Client: My target is a type II toxin-antitoxin system RelE/ParE family toxin from the Chryseobacterium group: MLYFKVMKIEITPEFQAKLKRQIIYISQDKPLAAKNLSKLIYSEIRKNGNMAFKHKISKFFRSDQIRELIVKGSSIIYEIVRSENKIVVFGFHKWEEELRE

My starting binder is this nanobody: EVQLVESGGGLVQAGDSLRLSCTASGRTRHVLNMAWFRQAPGKEREFVSVINISSGRTDYADSVRGRFSISADSAKNTVYLQMNSLKPEDTAVYYCAVSFDFIQPKKKSPGEYDHWGQGTQVTVSS

Predicted starting complex, target first:
């Protein structure tokens, strides 16, 4: 029998600011693409409350509770906080250049 | 939230050395990069140096390369800026900043950093 634990989702102001900056940048030339990307990212974050443990452990942090959700070439970085049954979405990185290492 | 406390500033003479410290507290496990910026009177805040806490990779502004060295003590959530061969033009308020999410240490824009310290004054007399 498959059991899924639904987790509360917190989104930090730092994440929101960085996503907003990227969306504003895109919208100057491609307003529909910017709107669709914003909707997609938040939709994927909402789904993450059910599937938090299935996404890639971030190799850039020293914790197996920090994961990356990849959406359209962007990393959405979150922490699983098991003691509070929540995820905290705290980082946003758009992969526009080759990653080193 | 992350709190940043700088220390080590002061008044020195040209040619002297000085070491700045910045200690982070709070959500330090989310910190990926720590950096130093500086702001001289009447000028914009400018990049000095950055270190990626995980990889140890560093970068420097051209004006300080070879004279300044950034290092980290990850056990203490602290970074240091060793400033050698100081010049009067290094006079500024030095600020510590952190970023949660950029992967490359080449980010030199203040807008890419998530939290800032209050600053520490460095004054270099001739």
């Amino acid at each position: 029998m498959l059991y899924f634990k639904v987790m509360k989702i917190e989104i930090t102001p730092e994440f929101q600011a960085k996503l907003k900056r990227q969306i504003i940048y895109i919208s100057q030339d491609k307003p529909l693409a910017a709107k669709n990307l914003s909707k997609l990212i938040y939709s994927e974050i909402r789904k993450n409350g059910n599937m938090a443990f299935k996404h890639k452990i971030s190799k850039f942090f020293r914790s197996d509770q920090i994961r990356e959700l990849i959406v359209k070439g962007s990393s959405i970085i979150y922490e699983i906080v098991r003691s509070e049954n929540k995820i905290v979405v705290f980082g946003f990185h758009k992969w526009e250049e080759e990653l080193r290492e | 939230e992350v709190q940043l406390v700088e220390s080590g500033g002061g008044l020195v003479q040209a040619g002297d050395s000085l070491r700045l410290s910045c200690t982070a507290s709070g959500r330090t496990r989310h910190v990926l990069n720590m950096a130093w910026f500086r702001q001289a009177p009447g000028k914009e805040r400018e990049f000095v140096s950055v270190i990626n806490i995980s990889s140890g990779r560093t970068d420097y502004a051209d004006s300080v390369r070879g004279r300044f060295s950034i290092s980290a003590d990850s056990a203490k959530n602290t970074v240091y800026l060793q400033m050698n061969s100081l010049k009067p033009e290094d006079t500024a308020v030095y600020y510590c900043a952190v970023s949660f999410d950029f992967i490359q240490p080449k980010k030199k824009s203040p807008g890419e950093y998530d939290h800032w310290g209050q600053g520490t004054q460095v004054t270099v007399s001739s």

Where do they meet?

Consultant: On a target surface combining helix residues E14, K18 and R21, strand residues including E79 and F90 to H93, and a loop carrying F60 and F61. The binder's CDR1 lies mainly against E79, F90 and that loop, while CDR3 spans the helix and the F90 to H93 stretch. Numbering is sequential along each chain, not an antibody scheme. All structures and outcomes here are computed predictions, not measurements.

Client: How does H30Y+F102P alter the way the binder recognises the target?

Consultant: Predicted recognition improves, making this candidate the best design so far. In CDR1, Y30 keeps histidine's hydrogen bond to target E79 and its contact with F90, and also reaches V88. In CDR3, F102 only grazes target H93, whereas P102 rests against H93 and F60. Tyrosine may cover the strands better and proline may steady the loop, but neither swap can be credited separately. Meanwhile, binder R27 switches its salt bridge from target E14 to E10, and binder E112 loses its bridge to target R21.

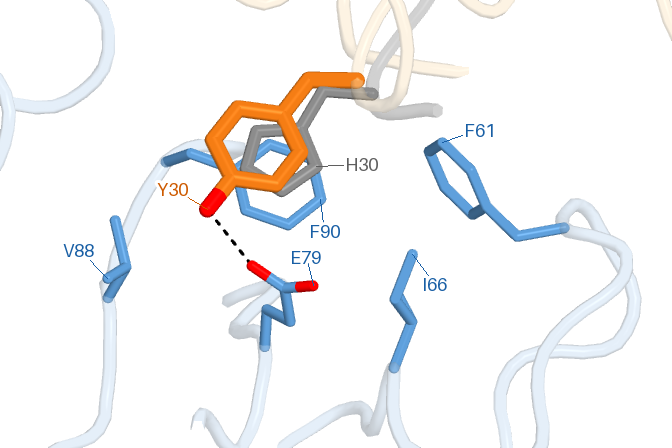
H30Y near target F61, I66, E79, V88 and F90, with the old side chain gray, the new one orange and target residues blue. Throughout, dashed lines are the polar contacts of just the one model drawn; only those that persist from model to model count as bonds in the text.

Client: Would you class binding after G111T as increased, decreased or unchanged?

Consultant: Essentially unchanged in the predictions, so glycine stays. The backbone of G111, in CDR3, hydrogen-bonds to target R21, while threonine only brushes that arginine. The bond therefore seems to contribute little.

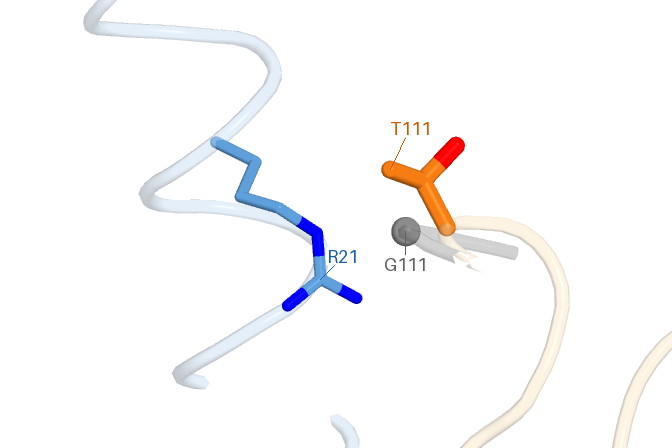
G111T beside target R21.

Client: Relative to the best design so far, would D114W raise or lower binding?

Consultant: It is expected to lower it, and the swap is dropped. D114, in CDR3, sits against target E14 and forms a salt bridge with K18. Tryptophan spreads over target E14, A17, K18 and R21 but has no charge to pair with the lysine. Wider coverage of the helix apparently cannot replace that pairing.

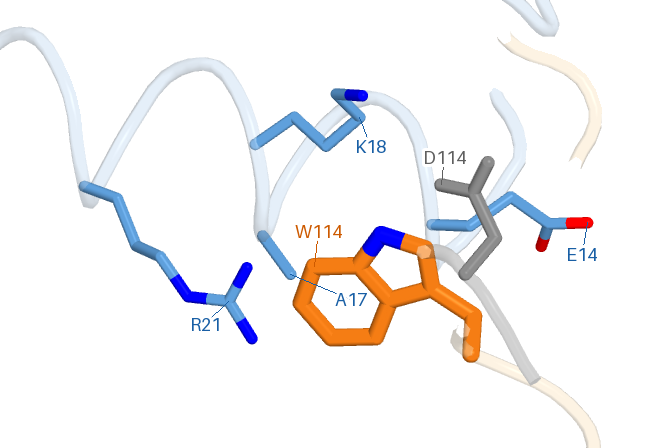
D114W with target E14, A17, K18 and R21.

Client: Does D114T strengthen the binder's hold?

Consultant: No, predicted binding gets much weaker, so D114 stays. This candidate cannot be placed reliably on the target, leaving its contacts unknown. Threonine lacks the charge that pairs with target K18, and plausibly offers too little surface to compensate even in part.

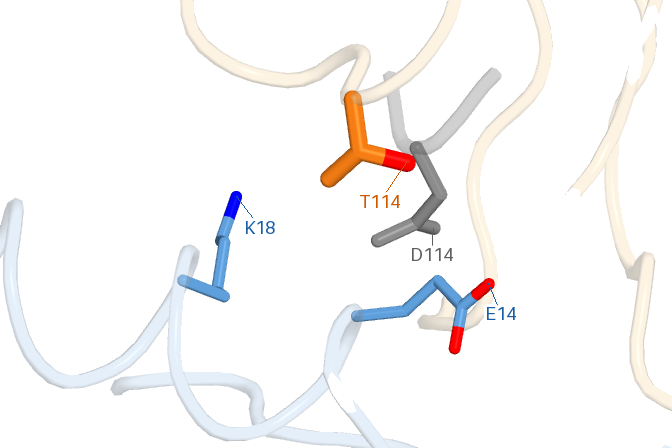
D114T with target E14 and K18.

Client: What does F100I do to recognition?

Consultant: Modelled recognition worsens, and F100 is kept. This CDR3 ring lies against target E14 and F90. Isoleucine touches both and adds K18, although binder G111 loses its backbone bond to target R21. Those contacts do not clearly explain the decline; perhaps a flat ring fits against target F90 better than a branched chain.

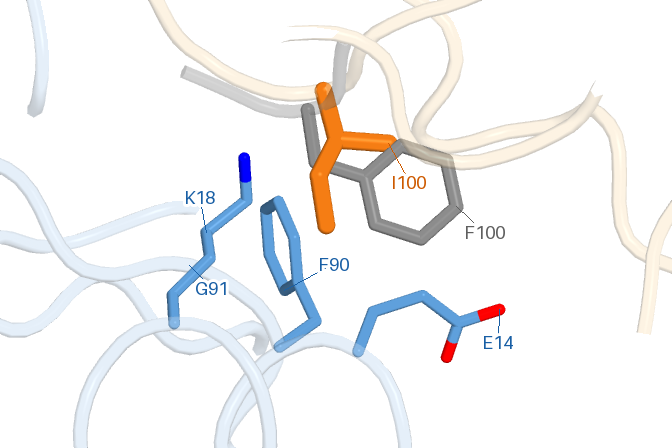
F100I among target E14, K18, F90 and G91.

Client: Is binding increased, decreased or unchanged with Y30L+D114S?

Consultant: Sharply decreased, by prediction, and neither swap is kept. No dependable bound arrangement emerges. Leucine cannot make Y30's hydrogen bond to target E79, and serine cannot make D114's salt bridge to target K18. Either loss could matter, and this candidate cannot separate them.

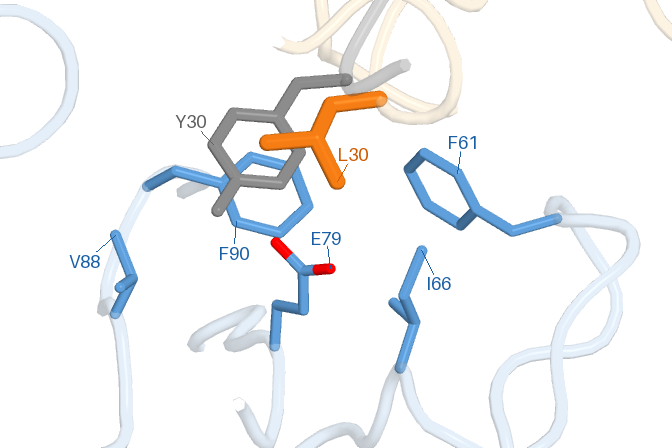
Y30L with target F61, I66, E79, V88 and F90.

Client: Should I expect R27W to raise or lower binding?

Consultant: Expect it to lower binding greatly, so R27 remains. This CDR1 arginine forms a salt bridge with target E10, though it also sits near the positive K86. Tryptophan would remove both the attraction and the repulsion while adding a bulky ring. Lost pairing or poor fit could be responsible, but the candidate's placement is too uncertain to tell.

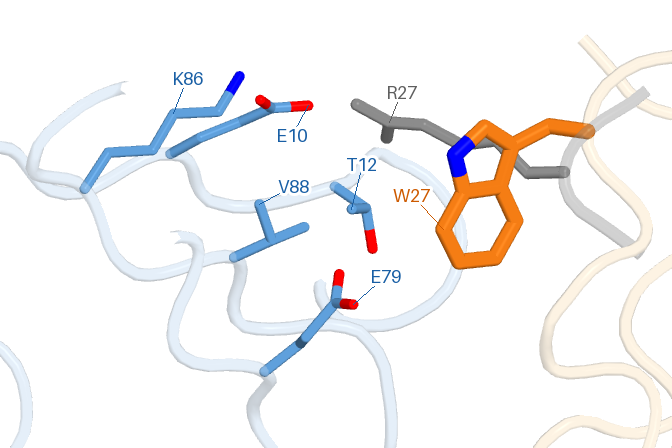
R27W laid onto the earlier design's pose, with target E10, T12, E79, K86 and V88.

Client: Does Y30V+P105Y give a firmer grip?

Consultant: No, the computed grip is far weaker, and both swaps are discarded. In the best design so far, Y30 meets target E79, V88 and F90, and P105 in CDR3 leans on target E98. The new contacts cannot be established. Valine lacks tyrosine's reach and hydroxyl, and replacing proline may loosen CDR3, but the blame cannot be divided.

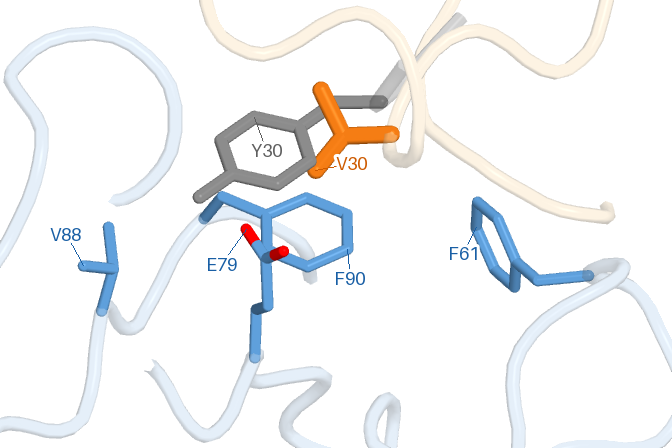
Y30V with target F61, E79, V88 and F90.

Client: How does G111A affect recognition?

Consultant: Predicted recognition is about the same, so the swap is not adopted. Alanine preserves glycine's backbone hydrogen bond to target R21, and its methyl group appears to be tolerated without adding anything useful.

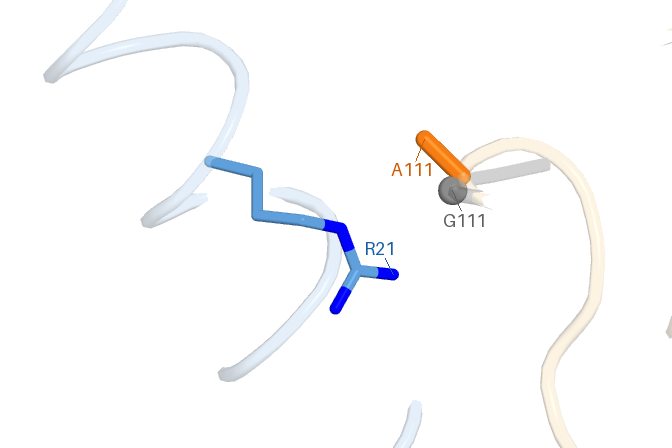
G111A beside target R21.

Client: How would you classify the effect of D101S on binding?

Consultant: As a predicted increase, and this becomes the best design so far. D101, in CDR3, forms a salt bridge with target K18, touches G91 and hydrogen-bonds to the backbone of F92. Serine keeps only the backbone bond, so the contacts alone do not explain the gain. A small hydroxyl may satisfy that backbone without the cost of partly burying a charge, while binder D114 still pairs with target K18.

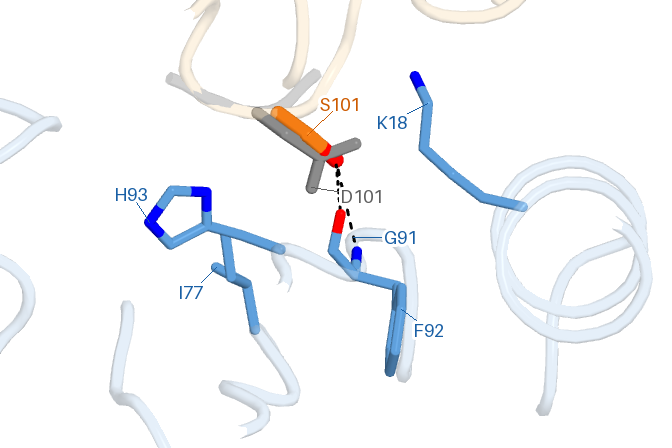
D101S among target K18, I77, G91, F92 and H93.

Client: Against that design, is L32E likely to raise or lower binding?

Consultant: It lowers modelled binding by a wide margin and is set aside. L32, in CDR1, rests on target F60 and F61, and glutamate meets the same rings. The likely trouble is chemical: a carboxylate gives up water there and gets no positive partner in return.

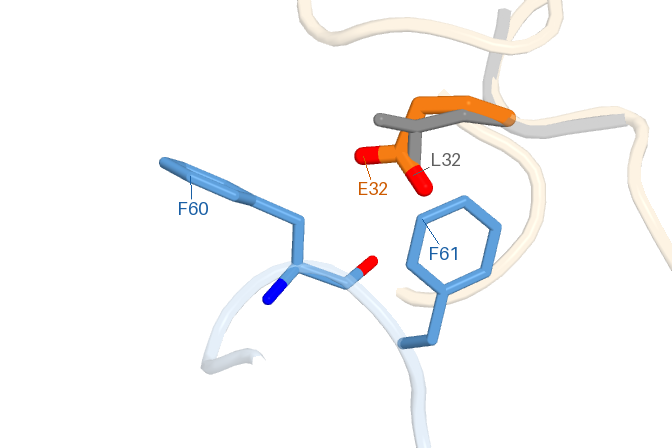
L32E beside target F60 and F61.

Client: Does G111Q strengthen the hold on the target?

Consultant: No, predicted binding stays roughly where it is, and glycine is retained. In the best design so far, G111 only skims target K18 and R21. Glutamine makes fuller contact with R21, but that seems to be worth little.

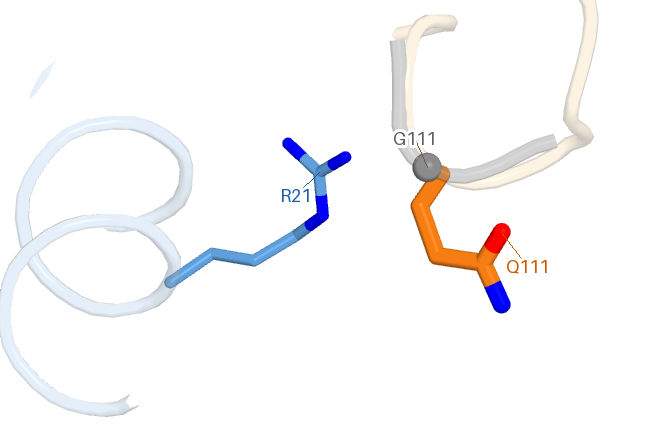
G111Q beside target R21.

Client: How does recognition respond to E112P?

Consultant: Computed recognition hardly moves, so E112 stays. This CDR3 residue hydrogen-bonds to target K18 through its backbone, and proline does likewise, which may explain the tolerance. Binder S54 loses a backbone bond to target R62 with no evident net cost.

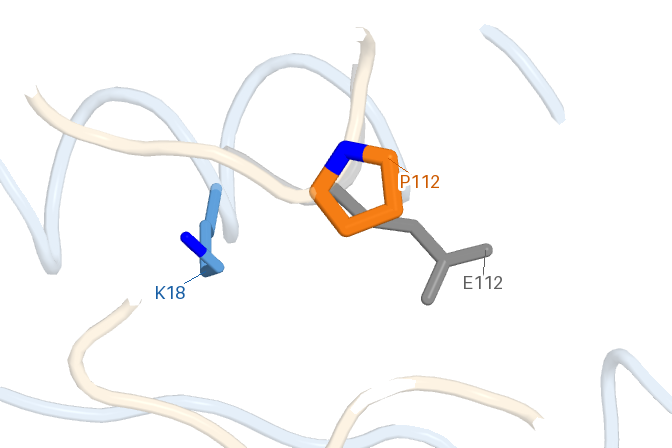
E112P beside target K18.

Client: Does D114L leave binding increased, decreased or unchanged?

Consultant: Decreased, according to the prediction, so aspartate stays. Leucine touches target E14 and A17 but gives up the salt bridge to K18. Binder E112 picks up a bridge to that lysine, yet the candidate still falls short. Alongside the tryptophan and threonine results, this suggests the negative charge is particularly useful at binder position 114.

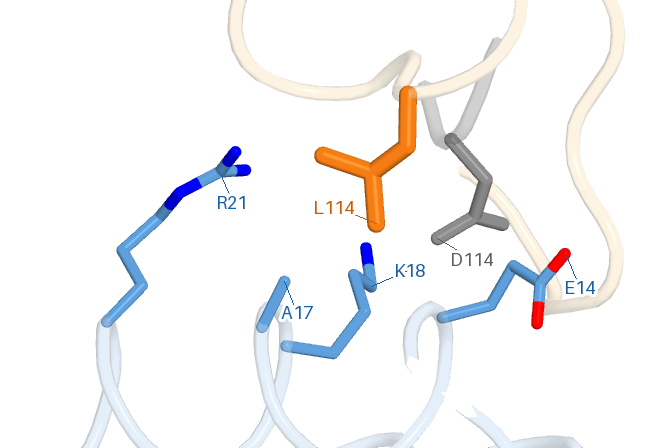
D114L with target E14, A17, K18 and R21.

Client: Would S101N be expected to raise or lower binding?

Consultant: The prediction is a steep fall, and serine is kept. Asparagine lies against target K18 and loses serine's hydrogen bond to the F92 backbone. Aspartate is similar in size and does make that bond, so bonding geometry is a likelier explanation than bulk alone.

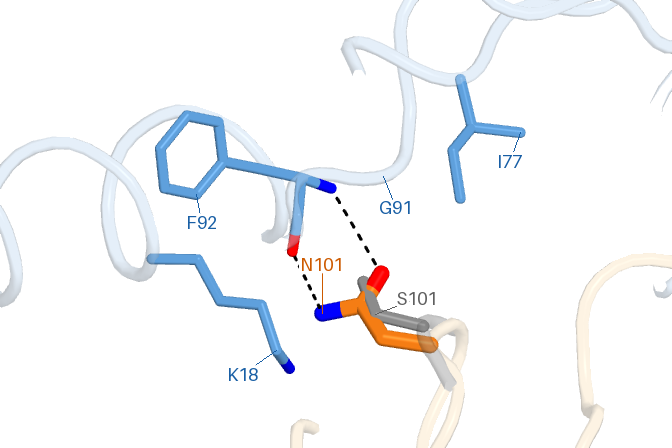
S101N among target K18, I77, G91 and F92.

Client: Does L32A strengthen how the binder holds on?

Consultant: Yes, it strengthens predicted binding and gives a new best design so far. Leucine contacts target F60 and F61, whereas alanine contacts only F61. Elsewhere, binder E112 regains its salt bridge with target R21. A smaller side chain may let the binder settle more comfortably while, unlike glutamate, keeping this spot nonpolar.

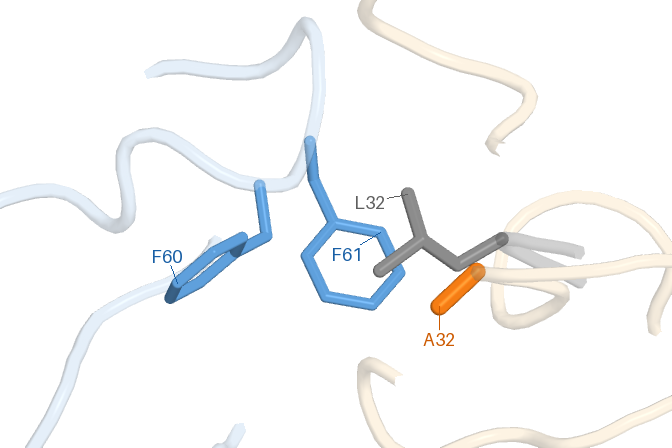
L32A beside target F60 and F61.

Client: How does F100N change recognition?

Consultant: Modelled recognition becomes much worse, so F100 remains. Asparagine still touches target F90 but no longer E14. Binder E1 also loses its hydrogen bond to target E14, binder Q104 its bond to the target K94 backbone, and binder E112 its bridge to target R21, although binder G111 regains a backbone bond to that arginine. With isoleucine also falling short, the large nonpolar ring seems to help seat the wider interface.

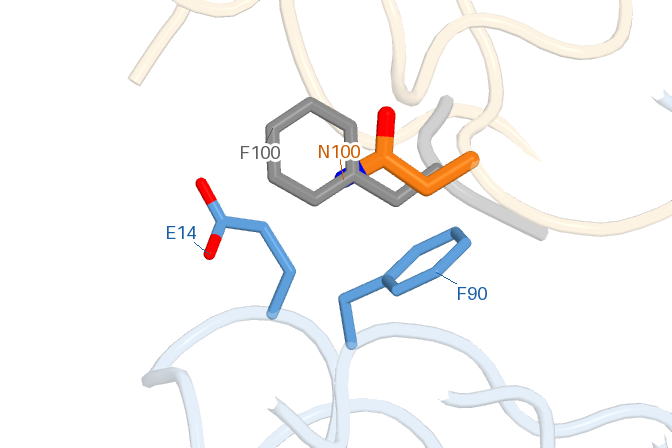
F100N with target E14 and F90.

Client: Which design comes out best overall?

Consultant: The one carrying H30Y+L32A+D101S+F102P. It is predicted to bind far better than the starting nanobody, and its interface is modelled with confidence.

Its sequence is: EVQLVESGGGLVQAGDSLRLSCTASGRTRYVANMAWFRQAPGKEREFVSVINISSGRTDYADSVRGRFSISADSAKNTVYLQMNSLKPEDTAVYYCAVSFSPIQPKKKSPGEYDHWGQGTQVTVSS

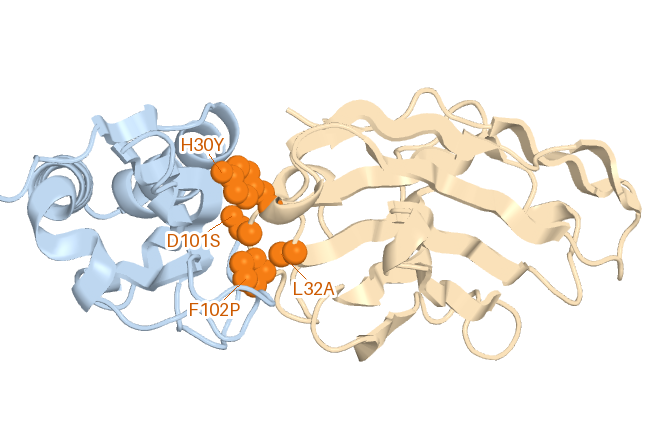
The whole final complex, with the target pale blue, the binder pale orange and side chains that differ from the start as orange spheres.

Client: What does this target want from a binder?

Consultant: The predictions favor aromatic rings against target F90, with compact residues nearby. In the binder, that means phenylalanine at 100 and tyrosine at 30, which also hydrogen-bonds to target E79. Proline at 102 fits against target F60, I77 and H93, though its benefit is seen only together with Y30. Binder position 32 does best small and nonpolar beside target F61, and 101 as a serine bonding to the target F92 backbone.

They also favor specific charge pairs: binder D114 with target K18 and, less certainly, binder R27 with target E10. Binder positions 111 and 112 accept the swaps tried but gain nothing from them. The things to avoid are a negative charge at 32, asparagine at 101, tryptophan at 27, losing the ring at 100, and trading the charge at 114 for a neutral side chain, even one that covers more of the target.